Nanobody design against Trichinella LAMTOR5

Target sequence: MEKLFLEKFSEICGSHGITGCLCADQQGLCVAANGDLTNKNTAEITRLYHLACTLDPNNGDKPKVLLEHGSESLFITQVDQLTVAFKR

Starting nanobody: QVQLVESGGGLVQSGDSLRLSCTASGRPVSEFIMGWYRQAPGKRRELVADIDLTGSTNYADSVKGRFTISRDNTKDTVYLQMNSLKPEDTAVYYCNALDVYDVESYWGKGTQVTVSS

The two are predicted to dock like this:
């Protein structure tokens, strides 16, 4: 149910020190974005996640990506074929 | 599945300290952004403190300098040290574990903290 996922996504966006969040579909189209992440970040985030998938071809598990820059962190994951990013 | 069990709540006097504990089972606390939230009667649940996978912490303005969150990965436990308690800190305190990668969160049942004047 799309409504349940978007509710979870929205709740997380407003909590845990998260300052930005983004959700993109399989075609790299932004489905939702809030805060410090906007639809302009969609292509780079989805391409970065796709690249991460290619680095471990023998593992069936989806990669979990963490990028740290200064005091900021960017978490990128995939849930139900959606690419999801949280900035904290 | 992750289960969270809070402990350490109780009735104390203004100015006292308490230490809350939240123990996780099923998955290690190091996989989550761990947080403490509280809810007083008639109020919305609010963030008190959290600690992320890198150890970076965040605090509500109302508790800065008085409360400290910490994590012990060897015991799968997150602590909230609450010093200089005020009657305004009276609430049910909830532990939360956020799996930022699976986009899921888990809540404990809560522990009551009551601060009398």
């Amino acid at each position: 149910m799309e409504k349940l996922f978007l509710e979870k996504f929205s709740e997380i966006c407003g909590s845990h020190g998260i300052t930005g969040c983004l959700c993109a579909d399989q075609q790299g189209l932004c489905v939702a974005a809030n805060g410090d992440l906007t639809n302009k970040n969609t292509a780079e985030i989805t391409r970065l996640y796709h690249l991460a998938c290619t680095l471990d071809p023998n593992n069936g598990d989806k990669p979990k990506v963490l990028l740290e820059h200064g005091s900021e962190s960017l978490f990128i994951t995939q849930v139900d074929q959606l690419t999801v990013a949280f900035k904290r | 599945q992750v289960q969270l069990v809070e402990s350490g709540g109780g009735l104390v006097q203004s100015g006292d300290s308490l230490r809350l504990s939240c123990t996780a089972s099923g998955r290690p606390v190091s996989e989550f952004i761990m947080g403490w939230y509280r809810q007083a009667p008639g109020k919305r649940r609010e963030l008190v403190a959290d600690i992320d996978l890198t150890g970076s912490t965040n605090y509500a303005d109302s508790v800065k300098g008085r409360f400290t969150i910490s994590r012990d990965n060897t015991k799968d436990t997150v602590y909230l040290q609450m010093n200089s308690l005020k009657p305004e800190d009276t609430a049910v305190y909830y532990c939360n574990a956020l799996d930022v990668y699976d986009v899921e969160s888990y809540w404990g049942k809560g522990t009551q903290v009551t601060v009398s004047s």

The target was Late endosomal/lysosomal adaptor and MAPK and MTOR activator 5 (LAMTOR5) from Trichinella, possibly a single domain of it. The site comprised a helix bearing F5, K8, F9 and I12, a loop running from S15 to I18, and strands bearing V65, L66, E68, F75, T77, V79, V84, F86 and R88, with K64 alongside. The starting nanobody covered the hydrophobic part with CDR3 and met target H16 and R88 mainly with CDR2. Numbering is sequential along each chain, with no antibody scheme applied.

All structures and binding outcomes here came from computation, not experiment. Each step made replacements in the baseline, the best nanobody up to that point, and was compared with it.

Step 1, V103→M in CDR3, was predicted to be beneficial. Valine had packed against target F5, V79, V84 and F86. Methionine kept all four and also reached K8, F9 and I12 on the helix, so its longer, flexible side chain probably filled the space between helix and strands better. It joined the baseline.

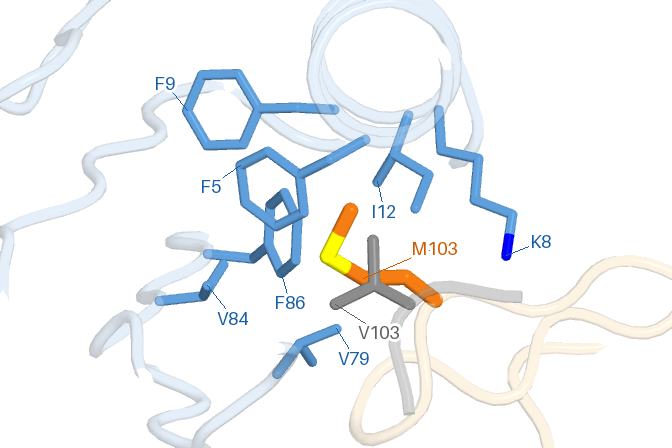
V103→M beside target F5, F9, I12 and F86, with the old side chain in gray, the new one in orange and target residues in blue. Here and below, any dashes link polar atoms that lie close in one sampled model; the text follows the consensus of the predictions, so the two can differ.

In step 2, T54→F + E104→Y, predicted binding was much weaker. In CDR2, phenylalanine touched the same target residues as threonine had, L66 and E68. In CDR3, tyrosine gave up the glutamate's salt bridge to target K8 and found no lasting contact. That lost charge pair was a plausible cause, though the ring at 54 may have contributed.

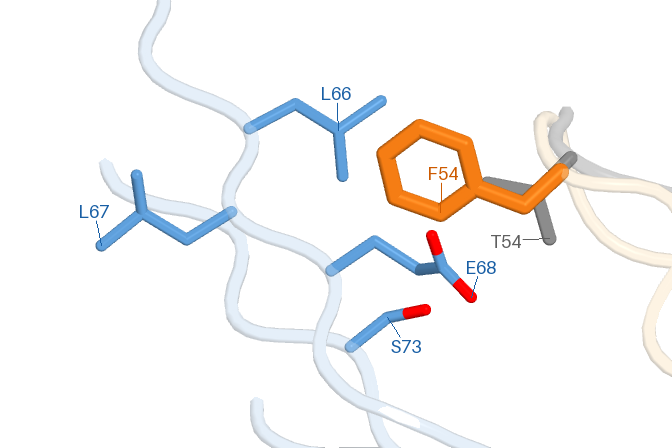
T54→F with target L66, E68 and S73.

Step 3 tried T54→N alone, which was predicted to be deleterious. Asparagine hydrogen-bonded to target E68 and S73 but no longer packed on L66. Binder Y101 also lost its hydrogen bond to the V65 backbone and its contact with I76. The new polar contacts, which would have to compete with water, apparently did not repay these losses.

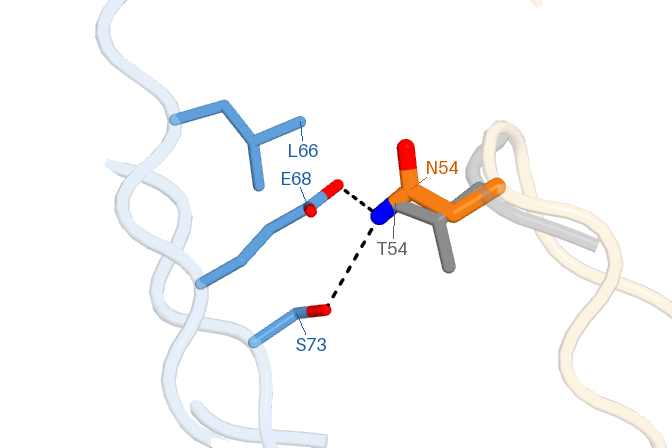
T54→N among target L66, E68 and S73.

D52→A + M103→N, in step 4, was predicted to be severely damaging. No reliable bound arrangement emerged, so only the old contacts could be read. Alanine could not replace the salt bridge from D52 in CDR2 to target R88, and asparagine put a short polar group where methionine had lain among hydrophobic side chains. Either change could have been responsible.

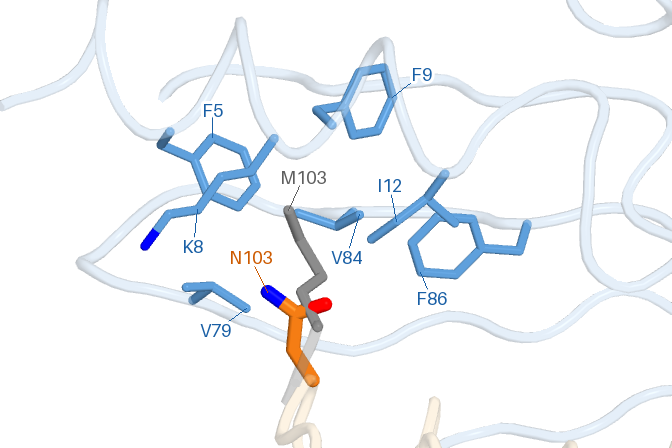
M103→N and the target residues around it, including F5, F9, V84 and F86.

Step 5 combined I33→L + Y101→A and was predicted to be strongly deleterious, again leaving the complex uncertain. I33 in CDR1 had rested on target R88, while Y101 in CDR3 had spread across K64, V65, F75, I76 and T77. Removing that ring was chemically the larger change, but its effect was not separated from the leucine's.

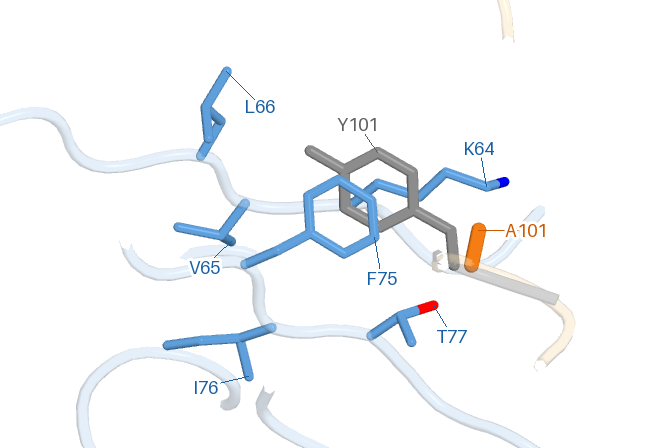
Y101→A with target K64, V65, F75, I76 and T77.

With T54→D + L98→V in step 6, predicted binding was far weaker, and the nanobody could not be placed with confidence. Aspartate would have brought a negative charge next to target E68. Valine may also have been too short to cover target I12 and H16 as L98 in CDR3 had done.

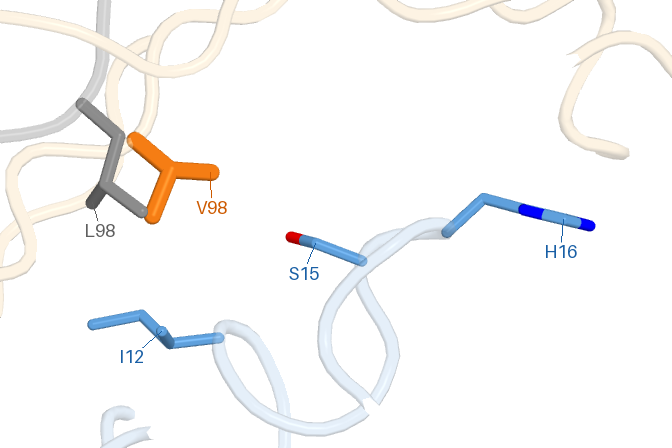
L98→V near target I12, S15 and H16.

Step 7, P28→T + M103→I, was predicted to be damaging. Position 28 in CDR1 had no stable contact with the target in either form. Isoleucine kept much of methionine's packing but lost target K8 and F9, and binder Y101 lost I76. Binder E31 gained a salt bridge to target K64 and binder L53 reached L66, seemingly without making up the difference.

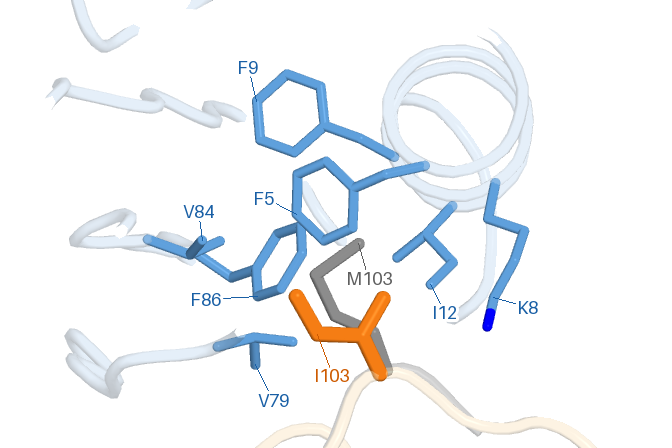
M103→I with target F5, K8, F9, I12 and F86.

Predicted binding was stronger in step 8, with I33→F + N58→T. Where isoleucine had touched only target R88, phenylalanine also packed on H16, I18 and F75. In CDR2, N58 had merely grazed target G17 and R88, whereas threonine packed on the first and hydrogen-bonded to the second. Binder Y37, D50 and N96 all added contacts with H16. The pair appeared to fit the target loop more closely, and both replacements were carried forward.

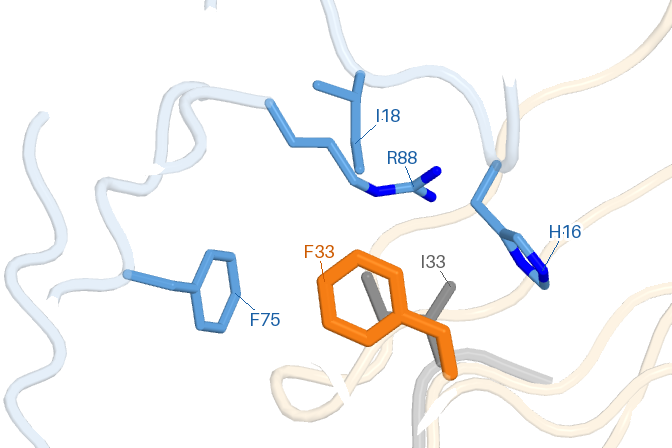
I33→F with target H16, I18, F75 and R88.

Step 9, Y101→F, was predicted to be neutral. Without the hydroxyl, the hydrogen bond to the target V65 backbone disappeared, and so did the contact with I76. The ring still lay on K64, V65, F75 and T77, and the backbone hydrogen bond to T77 remained. This suggested that the hydroxyl added little. The baseline kept tyrosine.

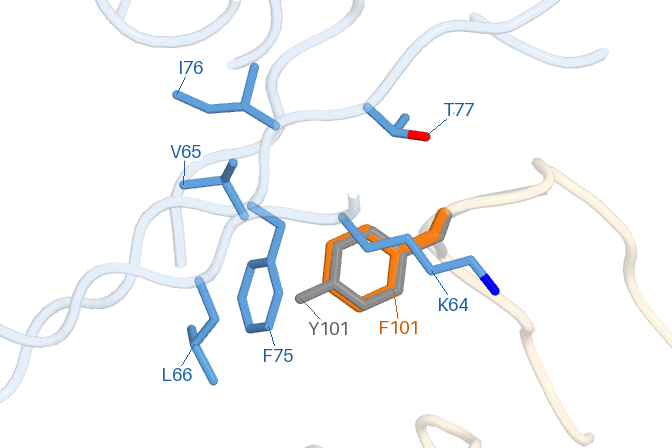
Y101→F alongside target K64, V65, F75 and T77.

M34→T + Y101→F, in step 10, was predicted to be advantageous. F101 retained all of tyrosine's packing, including target I76, while position 34 in CDR1 only brushed target H16 before and after. Binder Y37 lost a hydrogen bond to H16, and binder T58 lost its hold on G17 and R88. Since Y101→F alone had been neutral, the gain pointed to T34 or to the combination, but the contacts did not explain it. This variant became the baseline.

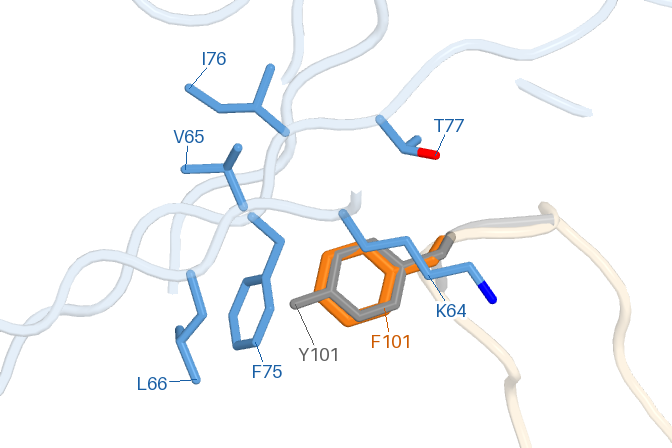
Y101→F, made together with M34→T, shown with target K64, V65, F75, I76 and T77.

Step 11, D50→Y + N96→D, was predicted to be highly damaging. Tyrosine at 50 in CDR2 still bonded to and packed on target H16, but the salt bridge and packing with R88 were gone. Aspartate at 96 in CDR3 kept its hydrogen bond to H16 but lost its packing there, as did framework L47. Binder T58 regained a hydrogen bond to R88, probably a poor substitute for a charged partner.

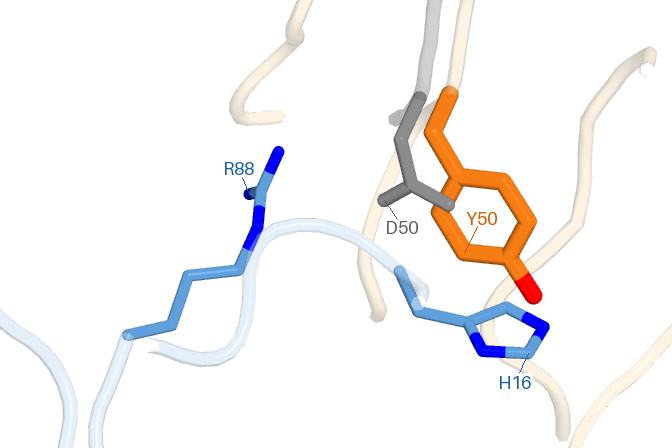
D50→Y with target H16 and R88.

For S56→Y + L98→Q in step 12, predicted binding was much weaker. The backbone of S56 in CDR2 had hydrogen-bonded to target R88, while tyrosine packed on target S71 instead. Glutamine still touched target I12 and H16, but offered a polar amide where leucine had been nonpolar. Binder F101 also slipped off V65 and I76, so the cost may have been spread across the interface.

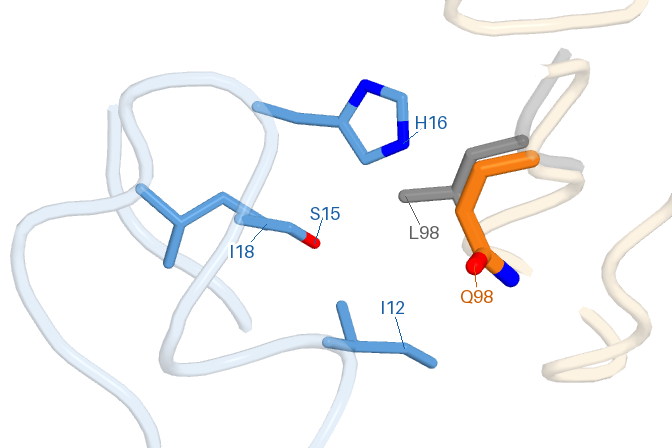
L98→Q beside target I12, S15, H16 and I18.

Step 13 made T34→D + G35→A in CDR1 and was predicted to be strongly deleterious. Both original residues had only skimmed target H16. Alanine still did, and aspartate made no steady contact. However, binder Y37 and D50 lost hydrogen bonds to H16, and L47 lost its packing on it. The added charge or the added methyl may have disturbed the surface that held the histidine.

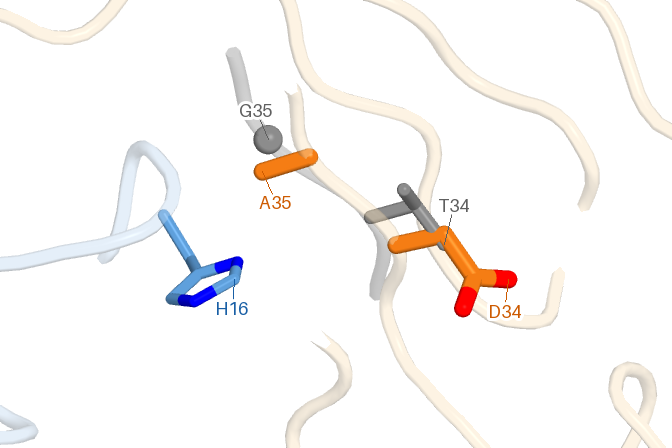
T34→D + G35→A near target H16.

F33→I + M103→L, in step 14, was predicted to be deleterious. Isoleucine traded the ring's contacts with target H16, I18 and F75 for one with R88, and binder L47 and D50 lost contacts with H16 as well. Leucine lost target V79 and K8, including a backbone hydrogen bond that M103 made to K8 in this baseline. Both positions covered less of the target, and either could have mattered.

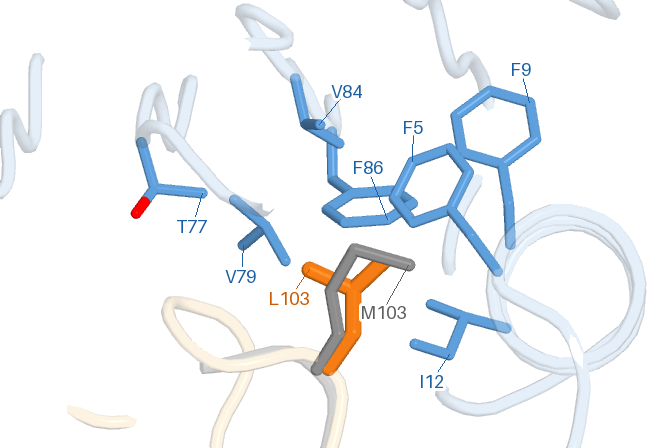
M103→L with target F5, F9, I12, V79, V84 and F86.

Step 15, V100→M + E104→Y in CDR3, was predicted to be severely damaging. Methionine added target I18 to valine's contacts with F75 and F86. Tyrosine packed on target K8, which E104 by then scarcely reached, and binder T58 bonded to R88. Meanwhile binder F33 lost I18, and F101 lost V65 and I76, suggesting that the extra bulk displaced well-seated neighbours.

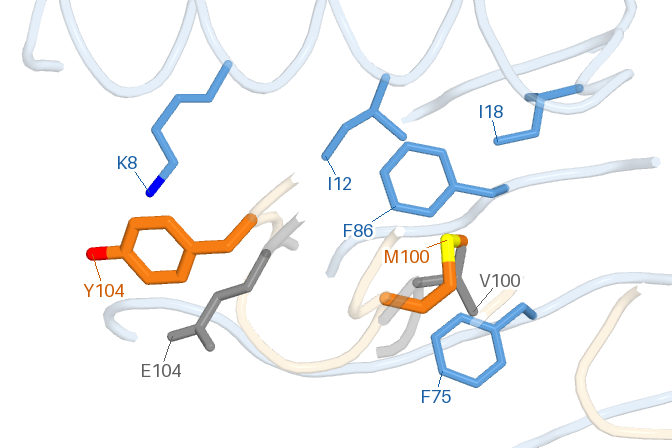
V100→M + E104→Y with target K8, I18, F75 and F86.

In step 16, M103→I on its own gave weaker predicted binding. Isoleucine kept most contacts and added target T77, and binder T58 again bonded to R88. It lost target F9 and the backbone hydrogen bond to K8. Valine, leucine and isoleucine had each missed something that methionine reached, consistent with a pocket suited to a long, unbranched side chain.

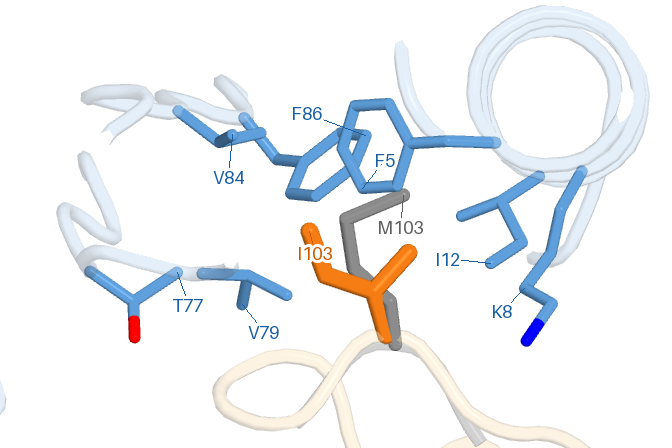
M103→I among target F5, K8, I12, T77, V79, V84 and F86.

Step 17, D52→K, was predicted to be highly deleterious, and no dependable complex was obtained. Aspartate had packed on target R88 and formed a salt bridge with it. Lysine removed that attraction and presumably repelled the arginine. Together with step 4, this suggested that position 52 needed its negative charge.

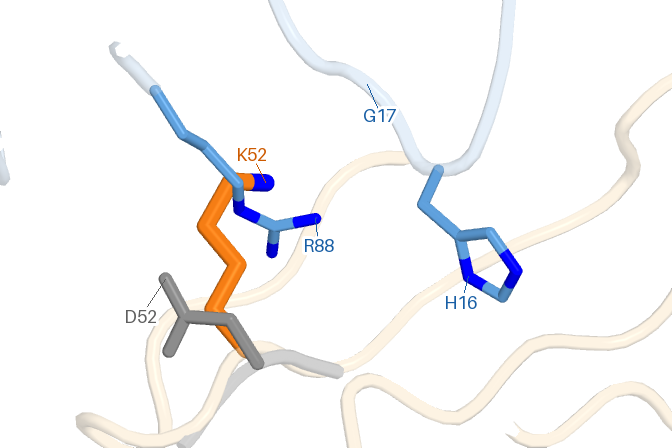
D52→K laid onto the baseline's pose, with target H16, G17 and R88.

The best design overall was that of step 10, carrying I33→F + M34→T + N58→T + Y101→F + V103→M. Its predicted binding was far stronger than the starting nanobody's, and its interface was modelled with confidence.

Final nanobody: QVQLVESGGGLVQSGDSLRLSCTASGRPVSEFFTGWYRQAPGKRRELVADIDLTGSTTYADSVKGRFTISRDNTKDTVYLQMNSLKPEDTAVYYCNALDVFDMESYWGKGTQVTVSS

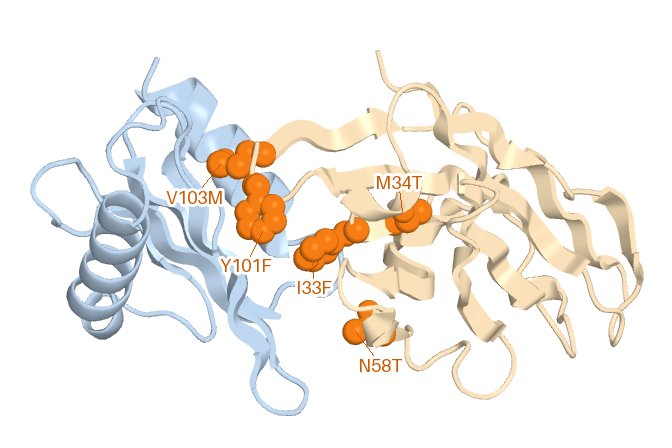
The final complex, with the target in pale blue, the nanobody in pale orange and side chains that differ from the start as orange spheres.

The predictions favored a binder with hydrophobic CDR3 side chains over the target's helix and strands. Methionine at 103 was preferred in the pocket lined by target F5, F9, I12, V79, V84 and F86. Either aromatic residue tested served at 101, over target V65 and F75, with the compact V100 and nonpolar L98 beside it. Target R88 was best met by the acidic D50 and D52 and the backbone of S56. Target H16 was held by binder F33, Y37, L47, D50 and N96, with T34 and G35 close by, and threonine at 54 suited target L66 and E68.

The predictions most directly disfavored lysine at 52, asparagine at 54 and branched replacements for M103. On the less certain evidence of paired replacements, they also argued against losing D50 or the ring at 101, shortening L98 or making it polar, adding charge or bulk at 34, 35 or 54, and enlarging 56, 100 or 104.